# An antibody Fv against a fish beta-microseminoprotein-like protein

The surface this Fv covers on its target, a beta-microseminoprotein-like protein from teleost fish, consists mostly of strands and their connecting loops, with a little helix. It mixes aromatic and aliphatic side chains with charges of both signs.

Target sequence: MQKYLTPALLLCALLSLSDAFCTAKVPTIGMTHCQDDVDKTWHAVGSSWRNSACMDCTCDGCCSAYGIPRGIPDDCVSVFDWKACDYIVHKKDDPTVLCTNYARVGK

Starting Fv: VH: QVQLQESGPGLVKPSQTLSLTCSFSGFSLTDKTRPVGWIRQPSGKGLEWLAHIYSGPYAQYNPSLKSRLTISKDTSKNQVSLKITSVTAADTAVYFCARGMKKDNAFDSWGQGTLVTVSS VL: DIQMTQSTSSLSASVGDRVTITCRASQSVYDDLNWYQQKPGKAVKLLIYWASTLQSGVPSRFSGSGSGTDYTLTISSLQQEDFATYFCQQTLIPPYTFGQGTKLEIK

Co-folded model of the target and the binder:
């Protein structure tokens, strides 16, 4: 039991040492496939995929594909880009001007 | 101290465009640090975020409604407007405008809402 | 879309009771979670933002707690003016979805 959880927890923890969010999934012994909890799609053990919630998954668990902007200046806004599965932080009145004075949590 | 007042048509026929206006006192739309948004509530149901706008042409929209929504602001009149095209009975709701906070995405000041009924 | 679920749609309590209202997100919202109060004929009122920060002018009997996917609003000693419907809202990823509401009725 614990040996099947430990590799997934360690991988997710390494990917999220800066507070990114990961979940672990307890695999069923002997299964050749697992189901993504968000999209209900079936995936082979050992494969990786990105689901519609922008989570990067294996049968052992999922981690967010995005980092979370924090400490954004008052004249900036973060906008989630579903194509990139990540945030773009730019000036509130000019989306072509990126902001750089903020922290990212997670990825 | 900040007051928001919605103004709308009351009754709109299906397939027409619904237009709403939010007027402000105690807050100037030249302030670029706070968004103004629209939230609606069908009778006896929950709240649905529609859109919000900061300064200039930038706005964010609920993706499920994006093709039908236009939010705009007129700083000279201190007003924000929302248009919803091709309305159906599903667009019948109380419509609220609200102002957001500087650093957090919460809406800290709301109007009292205006009812819009879509009926033939 | 991130689904916000308030498992209790209606709840009855007496003045002086401790009341807890729960909200569950379909994925982690990283404390980007707000609580609102709605009374008939009145403007919606912000109570709590960023999961646990009390809005200015809100009585201290209101508090928010939780993390990840599970959040709670607590009223430590219910007053007659607290008869209202309470909504949670996530503001991590658009659309910024609300829970369906919990109506608090006073016996």
């Amino acid at each position: 039991m614990q040996k099947y959880l430990t590799p997934a927890l360690l991988l997710c923890a390494l990917l999220s040492l800066s507070d990114a969010f990961c979940t672990a999934k307890v695999p069923t012994i002997g299964m050749t496939h697992c189901q993504d909890d968000v999209d209900k799609t079936w995936h082979a053990v050992g494969s990786s995929w990105r689901n519609s919630a922008c989570m990067d998954c294996t049968c052992d668990g999922c981690c967010s594909a995005y980092g979370i902007p924090r400490g954004i200046p008052d004249d900036c806004v973060s906008v989630f880009d579903w194509k990139a599965c990540d945030y773009i932080v730019h000036k509130k009145d000019d989306p072509t001007v990126l902001c750089t004075n903020y922290a990212r949590v997670g990825k | 101290q900040v007051q928001l007042q919605e103004s709308g048509p009351g009754l709109v026929k299906p397939s027409q465009t619904l237009s709403l206006t939010c007027s402000f006192s105690g807050f100037s739309l030249t302030d670029k640090t706070r968004p103004v948004g629209w939230i609606r509530q069908p009778s006896g149901k929950g709240l649905e975020w529609l859109a919000h706008i900061y300064s200039g042409p930038y706005a964010q929209y609920n993706p499920s409604l994006k093709s039908r929504l236009t939010i705009s602001k007129d700083t000279s009149k201190n007003q924000v407007s929302l248009k919803i095209t091709s309305v159906t009975a599903a667009d019948t709701a109380v419509y609220f405008c609200a102002r957001g906070m500087k650093k957090d995405n919460a809406f800290d000041s709301w109007g009292q809402g205006t009812l819009v009924t879509v009926s033939s | 879309d991130i689904q916000m679920t308030q498992s209790t749609s209606s709840l009855s309590a007496s003045v002086g009771d401790r009341v807890t209202i729960t909200c569950r997100a379909s994925q982690s919202v990283y404390d980007d979670l707000n609580w609102y109060q709605q009374k008939p004929g009145k403007a919606v009122k912000l109570l709590i933002y960023w999961a646990s920060t009390l809005q200015s002018g809100v009585p201290s009997r209101f508090s928010g707690s939780g993390s990840g996917t599970d959040y709670t609003l607590t009223i430590s000693s219910l007053q007659q003016e607290d008869f209202a419907t309470y909504f949670c809202q996530q503001t991590l990823i658009p659309p910024y979805t609300f829970g369906q509401g919990t109506k608090l009725e006073i016996k």

Binder residues are marked HC (heavy chain) or LC (light chain), while unmarked residues belong to the target. Numbering is sequential along each chain. All structures and binding changes come from a computational model, not from measurement. Each mutant is built on and compared with the best design so far, the template.

## 1. HC K32R

With HC K32R in CDR-H1, the template is predicted to remain the better binder. HC Lys32 lies against Asp93. Arginine keeps the charge, but the mutant cannot be placed reliably, so the reason for the loss is unclear.

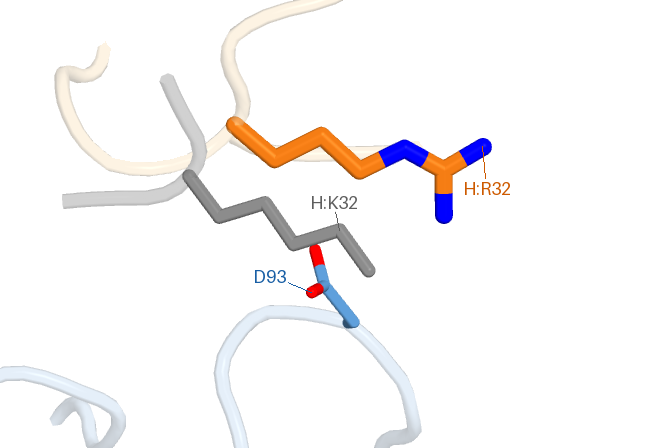
HC K32R beside Asp93, with the old side chain gray, the new one orange and the target blue. Each close-up shows one of several predicted models, with close polar atoms joined by dashes; the text counts only contacts that most of the models share.

## 2. HC Y54D

By the model's reckoning, HC Y54D gives a weaker binder. The CDR-H2 tyrosine rests on Val77 and Lys92. The mutant's pose is uncertain, but a short carboxylate probably cannot replace the ring's packing surface.

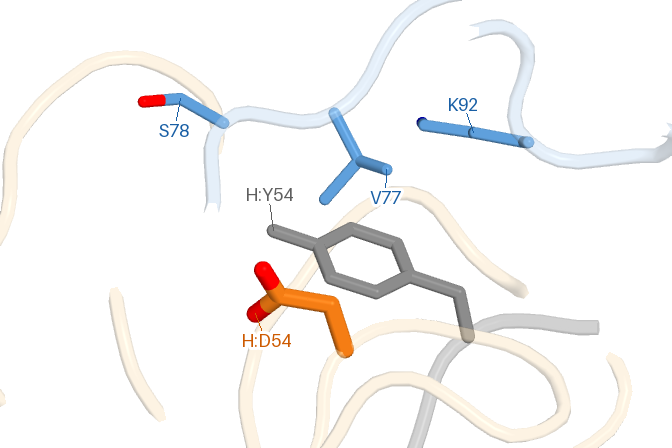
HC Y54D with target Val77, Ser78 and Lys92.

## 3. LC P94W

LC P94W likely disfavors complex formation. This CDR-L3 proline sits against Phe80. No dependable structure emerges with tryptophan, which may be too bulky and also removes proline's restraint on the backbone.

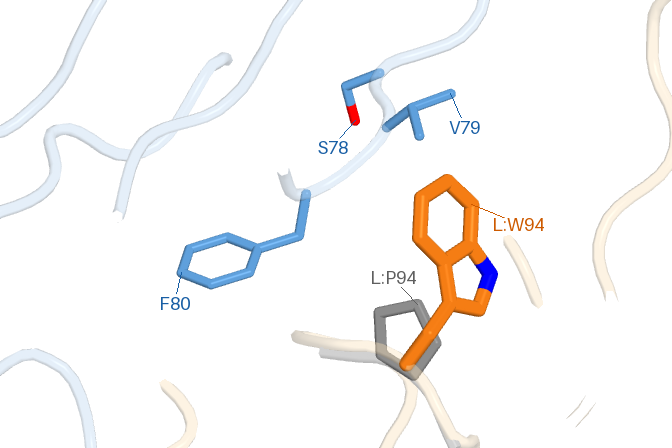
LC P94W overlaid on the template's pose, near target Ser78, Val79 and Phe80.

## 4. LC Y30I

The affinity of LC Y30I is estimated to fall below the template's. The CDR-L1 tyrosine contacts Phe21 and Ile68 and makes a backbone hydrogen bond to Arg70. Isoleucine's placement is unresolved, though the result suggests that hydrophobicity alone is not enough here.

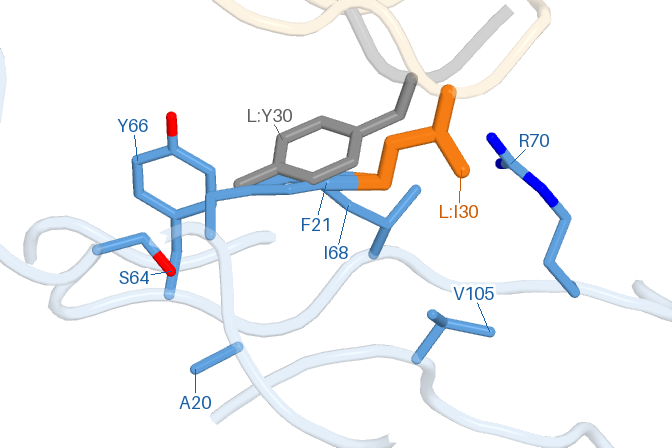
LC Y30I among target residues including Phe21, Ile68 and Arg70.

## 5. LC P94L

If LC P94L goes ahead, the template is expected to bind better than the mutant. Leucine could in principle cover Phe80, but the model settles on no clear arrangement. A second unfavorable hydrophobic replacement suggests that proline's shape or rigidity matters.

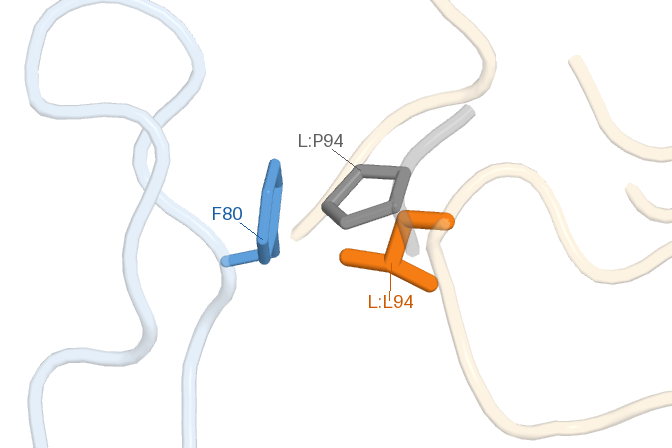
LC P94L beside target Phe80.

## 6. HC K102Y

The model rates HC K102Y a weaker binder than the template. In CDR-H3, HC Lys102 makes a backbone hydrogen bond to Lys92. Tyrosine need not break such a bond, and without a trustworthy pose the contacts leave the loss unexplained.

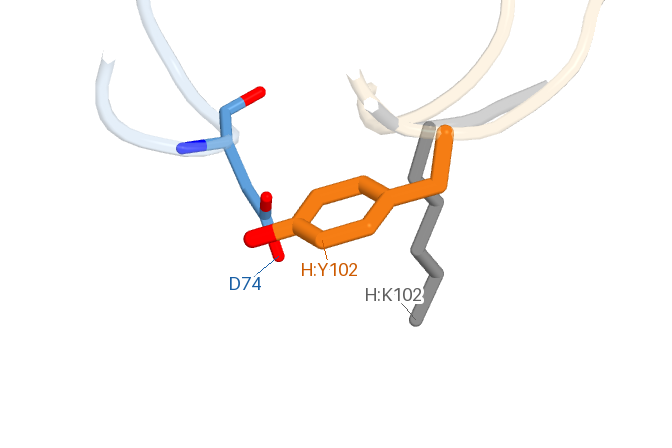
HC K102Y superimposed on the template's pose, near target Asp74.

## 7. LC I93T

LC I93T is predicted to work against complex formation. LC Ile93, in CDR-L3, nestles against Tyr66, Phe80 and Trp82. Threonine's position is uncertain, but a smaller, more polar side chain presumably suits this aromatic patch less well.

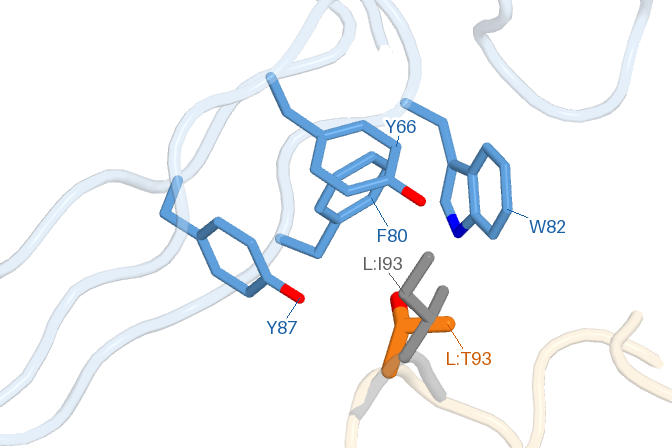
LC I93T laid onto the template's pose, with target Tyr66, Phe80, Trp82 and Tyr87.

## 8. LC I93L

Estimated affinity rises with LC I93L. Leucine keeps Tyr66 and Phe80 but loses Trp82 in this structure, so added contacts do not explain the gain. Moving the branch away from the backbone may let an equally nonpolar side chain fit more comfortably. This mutant becomes the template.

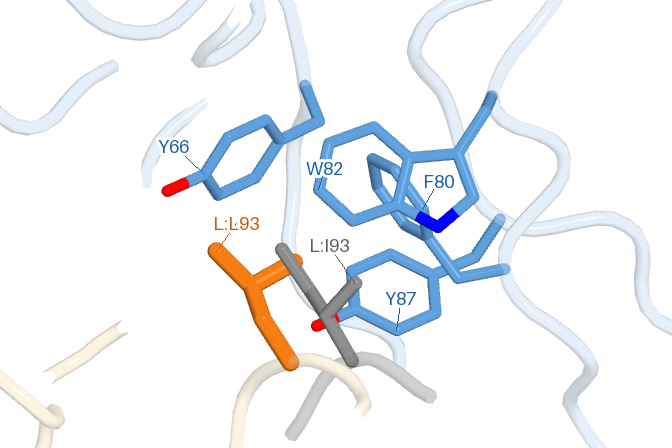
LC I93L with target Tyr66, Phe80, Trp82 and Tyr87.

## 9. LC S28T

With LC S28T, the mutant is expected to roughly match the template. The CDR-L1 serine has no consistent partner, and threonine only grazes Ala20, apparently too lightly to matter. Serine stays.

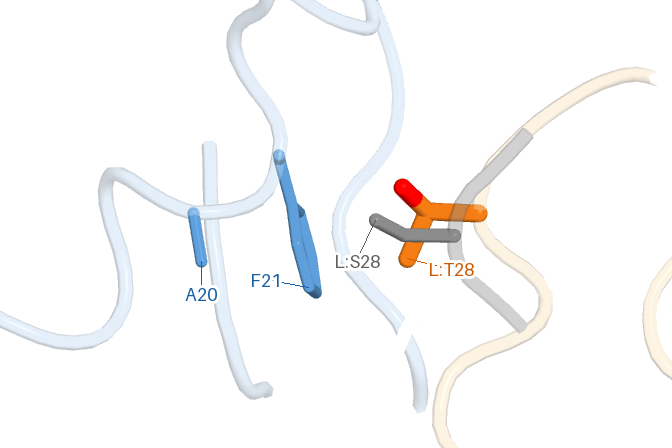
LC S28T near target Ala20 and Phe21.

## 10. LC W50F

By the model's reckoning, LC W50F makes a stronger binder. Either ring at this CDR-L2 position lies against Arg70, a favorable partner for aromatics. Elsewhere, HC Tyr58 picks up contact with Val79, so the smaller ring may let the Fv settle differently. The mutation is carried forward.

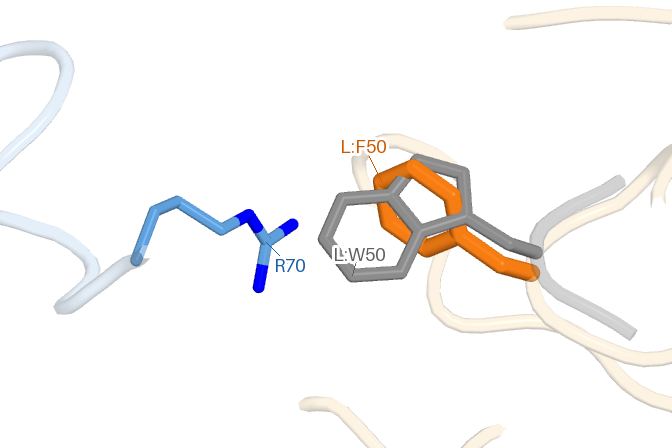
LC W50F beside target Arg70.

## 11. LC D32W

LC D32W likely disfavors complex formation strongly. LC Asp32, in CDR-L1, forms a salt bridge with Arg70. The mutant yields no reliable pose, but tryptophan cannot supply that charge pairing, and its bulk may crowd the arginine.

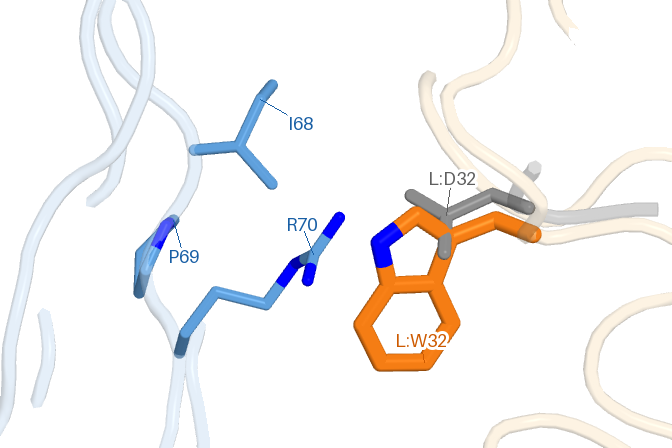
LC D32W with target Ile68, Pro69 and Arg70.

## 12. HC Y58V

The affinity of HC Y58V is estimated to be far higher than the template's. The CDR-H2 tyrosine now contacts Val77, Val79 and His90. Valine keeps His90 and exchanges the other two for Lys92, Asp93 and Pro95. Meanwhile HC Pro57 gains contact with Pro95, and HC Lys102 with Asp74. The compact side chain plausibly lets CDR-H2 close against the target's Lys92–Pro95 loop, which the ring may have held at a distance. This is the new template.

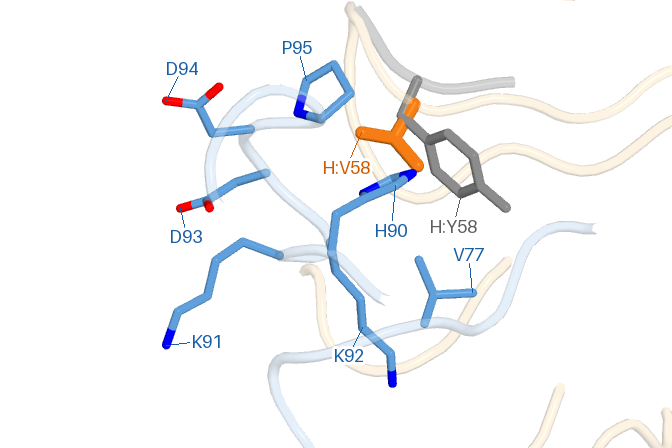
HC Y58V with target Val77 and the stretch from His90 to Pro95.

## 13. LC Q27M

If LC Q27M is made, predicted binding stays about level. This CDR-L1 glutamine hydrogen-bonds to Tyr66 in the starting design but only brushes it in the template. Methionine skims Ala53, Met55 and Tyr66, seemingly trading one marginal arrangement for another. Glutamine is retained.

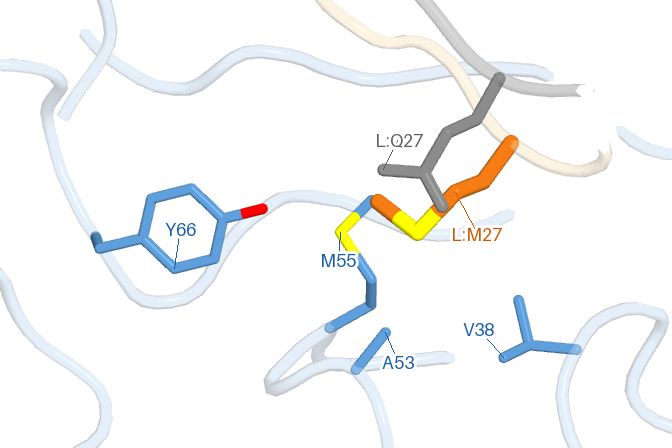
LC Q27M with target Val38, Ala53, Met55 and Tyr66.

## 14. LC P94H

The model judges LC P94H a far weaker binder. Proline's packing against Phe80 disappears, and histidine makes only glancing contact with Trp82. As with tryptophan and leucine, losing the compact, constrained ring may be the problem, perhaps compounded here by polarity.

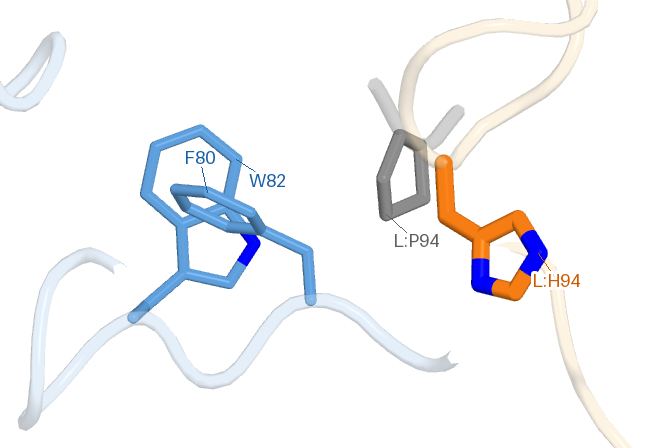
LC P94H with target Phe80 and Trp82.

## 15. LC Y30K

LC Y30K is predicted to hinder complex formation. Lysine preserves the contacts with Phe21 and Ile68 and the backbone bond to Arg70. In the current template, however, tyrosine also rests on Ala20 and hydrogen-bonds to its backbone, and both interactions are lost. Together with isoleucine, this suggests that the site prefers a ring tipped with a hydroxyl.

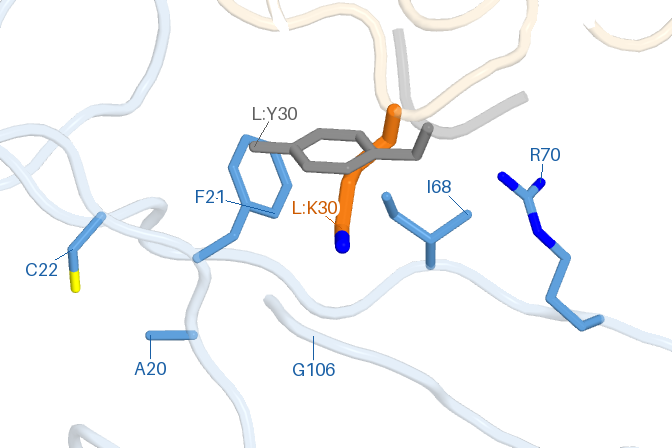
LC Y30K among target residues including Ala20, Phe21, Ile68 and Arg70.

## 16. HC Y54K

Estimated affinity drops sharply with HC Y54K. The ring covering Val77 and Lys92 is gone, and the mutant cannot be positioned with confidence. Repulsion from Lys92 may contribute, but aspartate is also unfavorable, so lost aromatic packing is the likelier common cause.

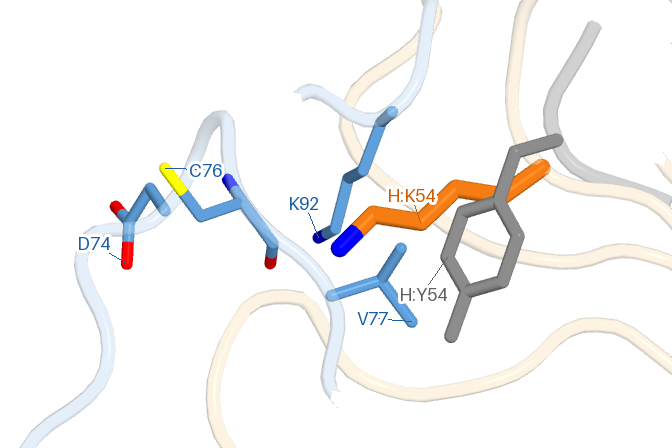
HC Y54K overlaid on the template's pose, with target Asp74, Cys76, Val77 and Lys92.

## 17. HC P57G

With HC P57G, the template is expected to stay the better binder. Glycine gives up proline's contact with Pro95. HC Ser55 also loses its hydrogen bond to the Lys92 backbone, and both it and HC Val58 lose Asp93. A new salt bridge from HC Lys32 to Asp93 apparently does not compensate. Glycine probably loosens CDR-H2, and proline is kept.

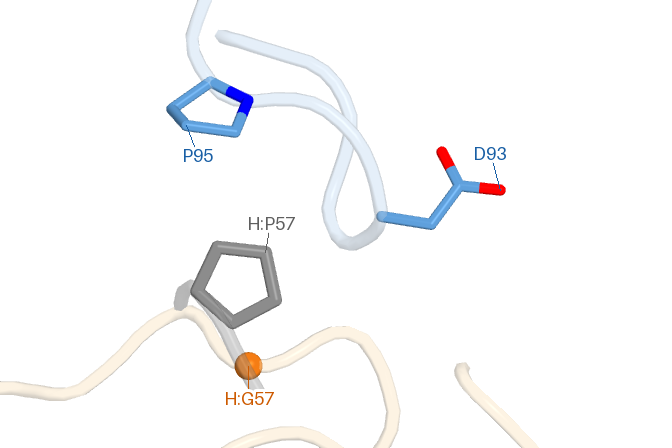
HC P57G with target Asp93 and Pro95.

## What this target wants from a binder

The best design combines LC I93L, LC W50F and HC Y58V. It is predicted to bind far better than the starting Fv, with a confidently modelled interface.

Final Fv: VH: QVQLQESGPGLVKPSQTLSLTCSFSGFSLTDKTRPVGWIRQPSGKGLEWLAHIYSGPVAQYNPSLKSRLTISKDTSKNQVSLKITSVTAADTAVYFCARGMKKDNAFDSWGQGTLVTVSS VL: DIQMTQSTSSLSASVGDRVTITCRASQSVYDDLNWYQQKPGKAVKLLIYFASTLQSGVPSRFSGSGSGTDYTLTISSLQQEDFATYFCQQTLLPPYTFGQGTKLEIK

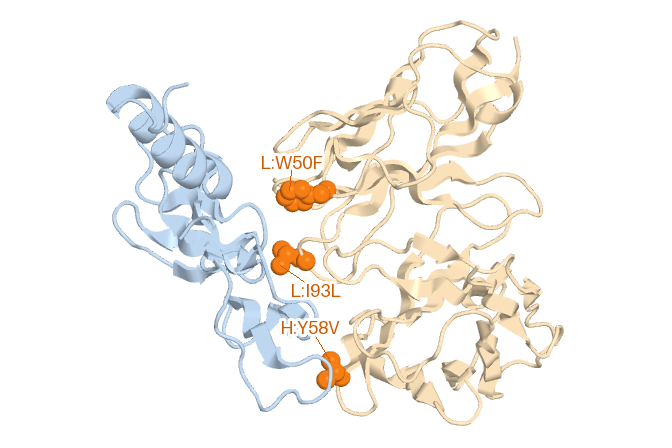
The final complex, with the target pale blue, the binder pale orange and side chains that differ from the start as orange spheres.

On the light chain, the predictions favor well-fitted nonpolar residues against the aromatic patch: LC Pro94 on Phe80, and LC Leu93 on Tyr66, Phe80 and, in the final structure, Trp82. LC Tyr30 spans Ala20, Phe21 and Ile68, the last shared with the untested LC Leu92. Arg70 is best served by an acid at LC 32 and a modest aromatic ring at LC 50.

On the heavy chain, they favor aromatic HC Tyr54 over Val77 and Lys92, with rigid HC Pro57 and small HC Val58 against the Lys92–Pro95 loop. Lysines face the target's acids: HC Lys32 at Asp93, and HC Lys102 and the untested HC Lys103 at Asp74.

The predictions argue most strongly against replacing HC Tyr54 with a charged residue, exchanging LC Asp32 for a bulky ring, or giving up LC Pro94. Glancing contacts at LC 27 and LC 28 bring no clear computed benefit.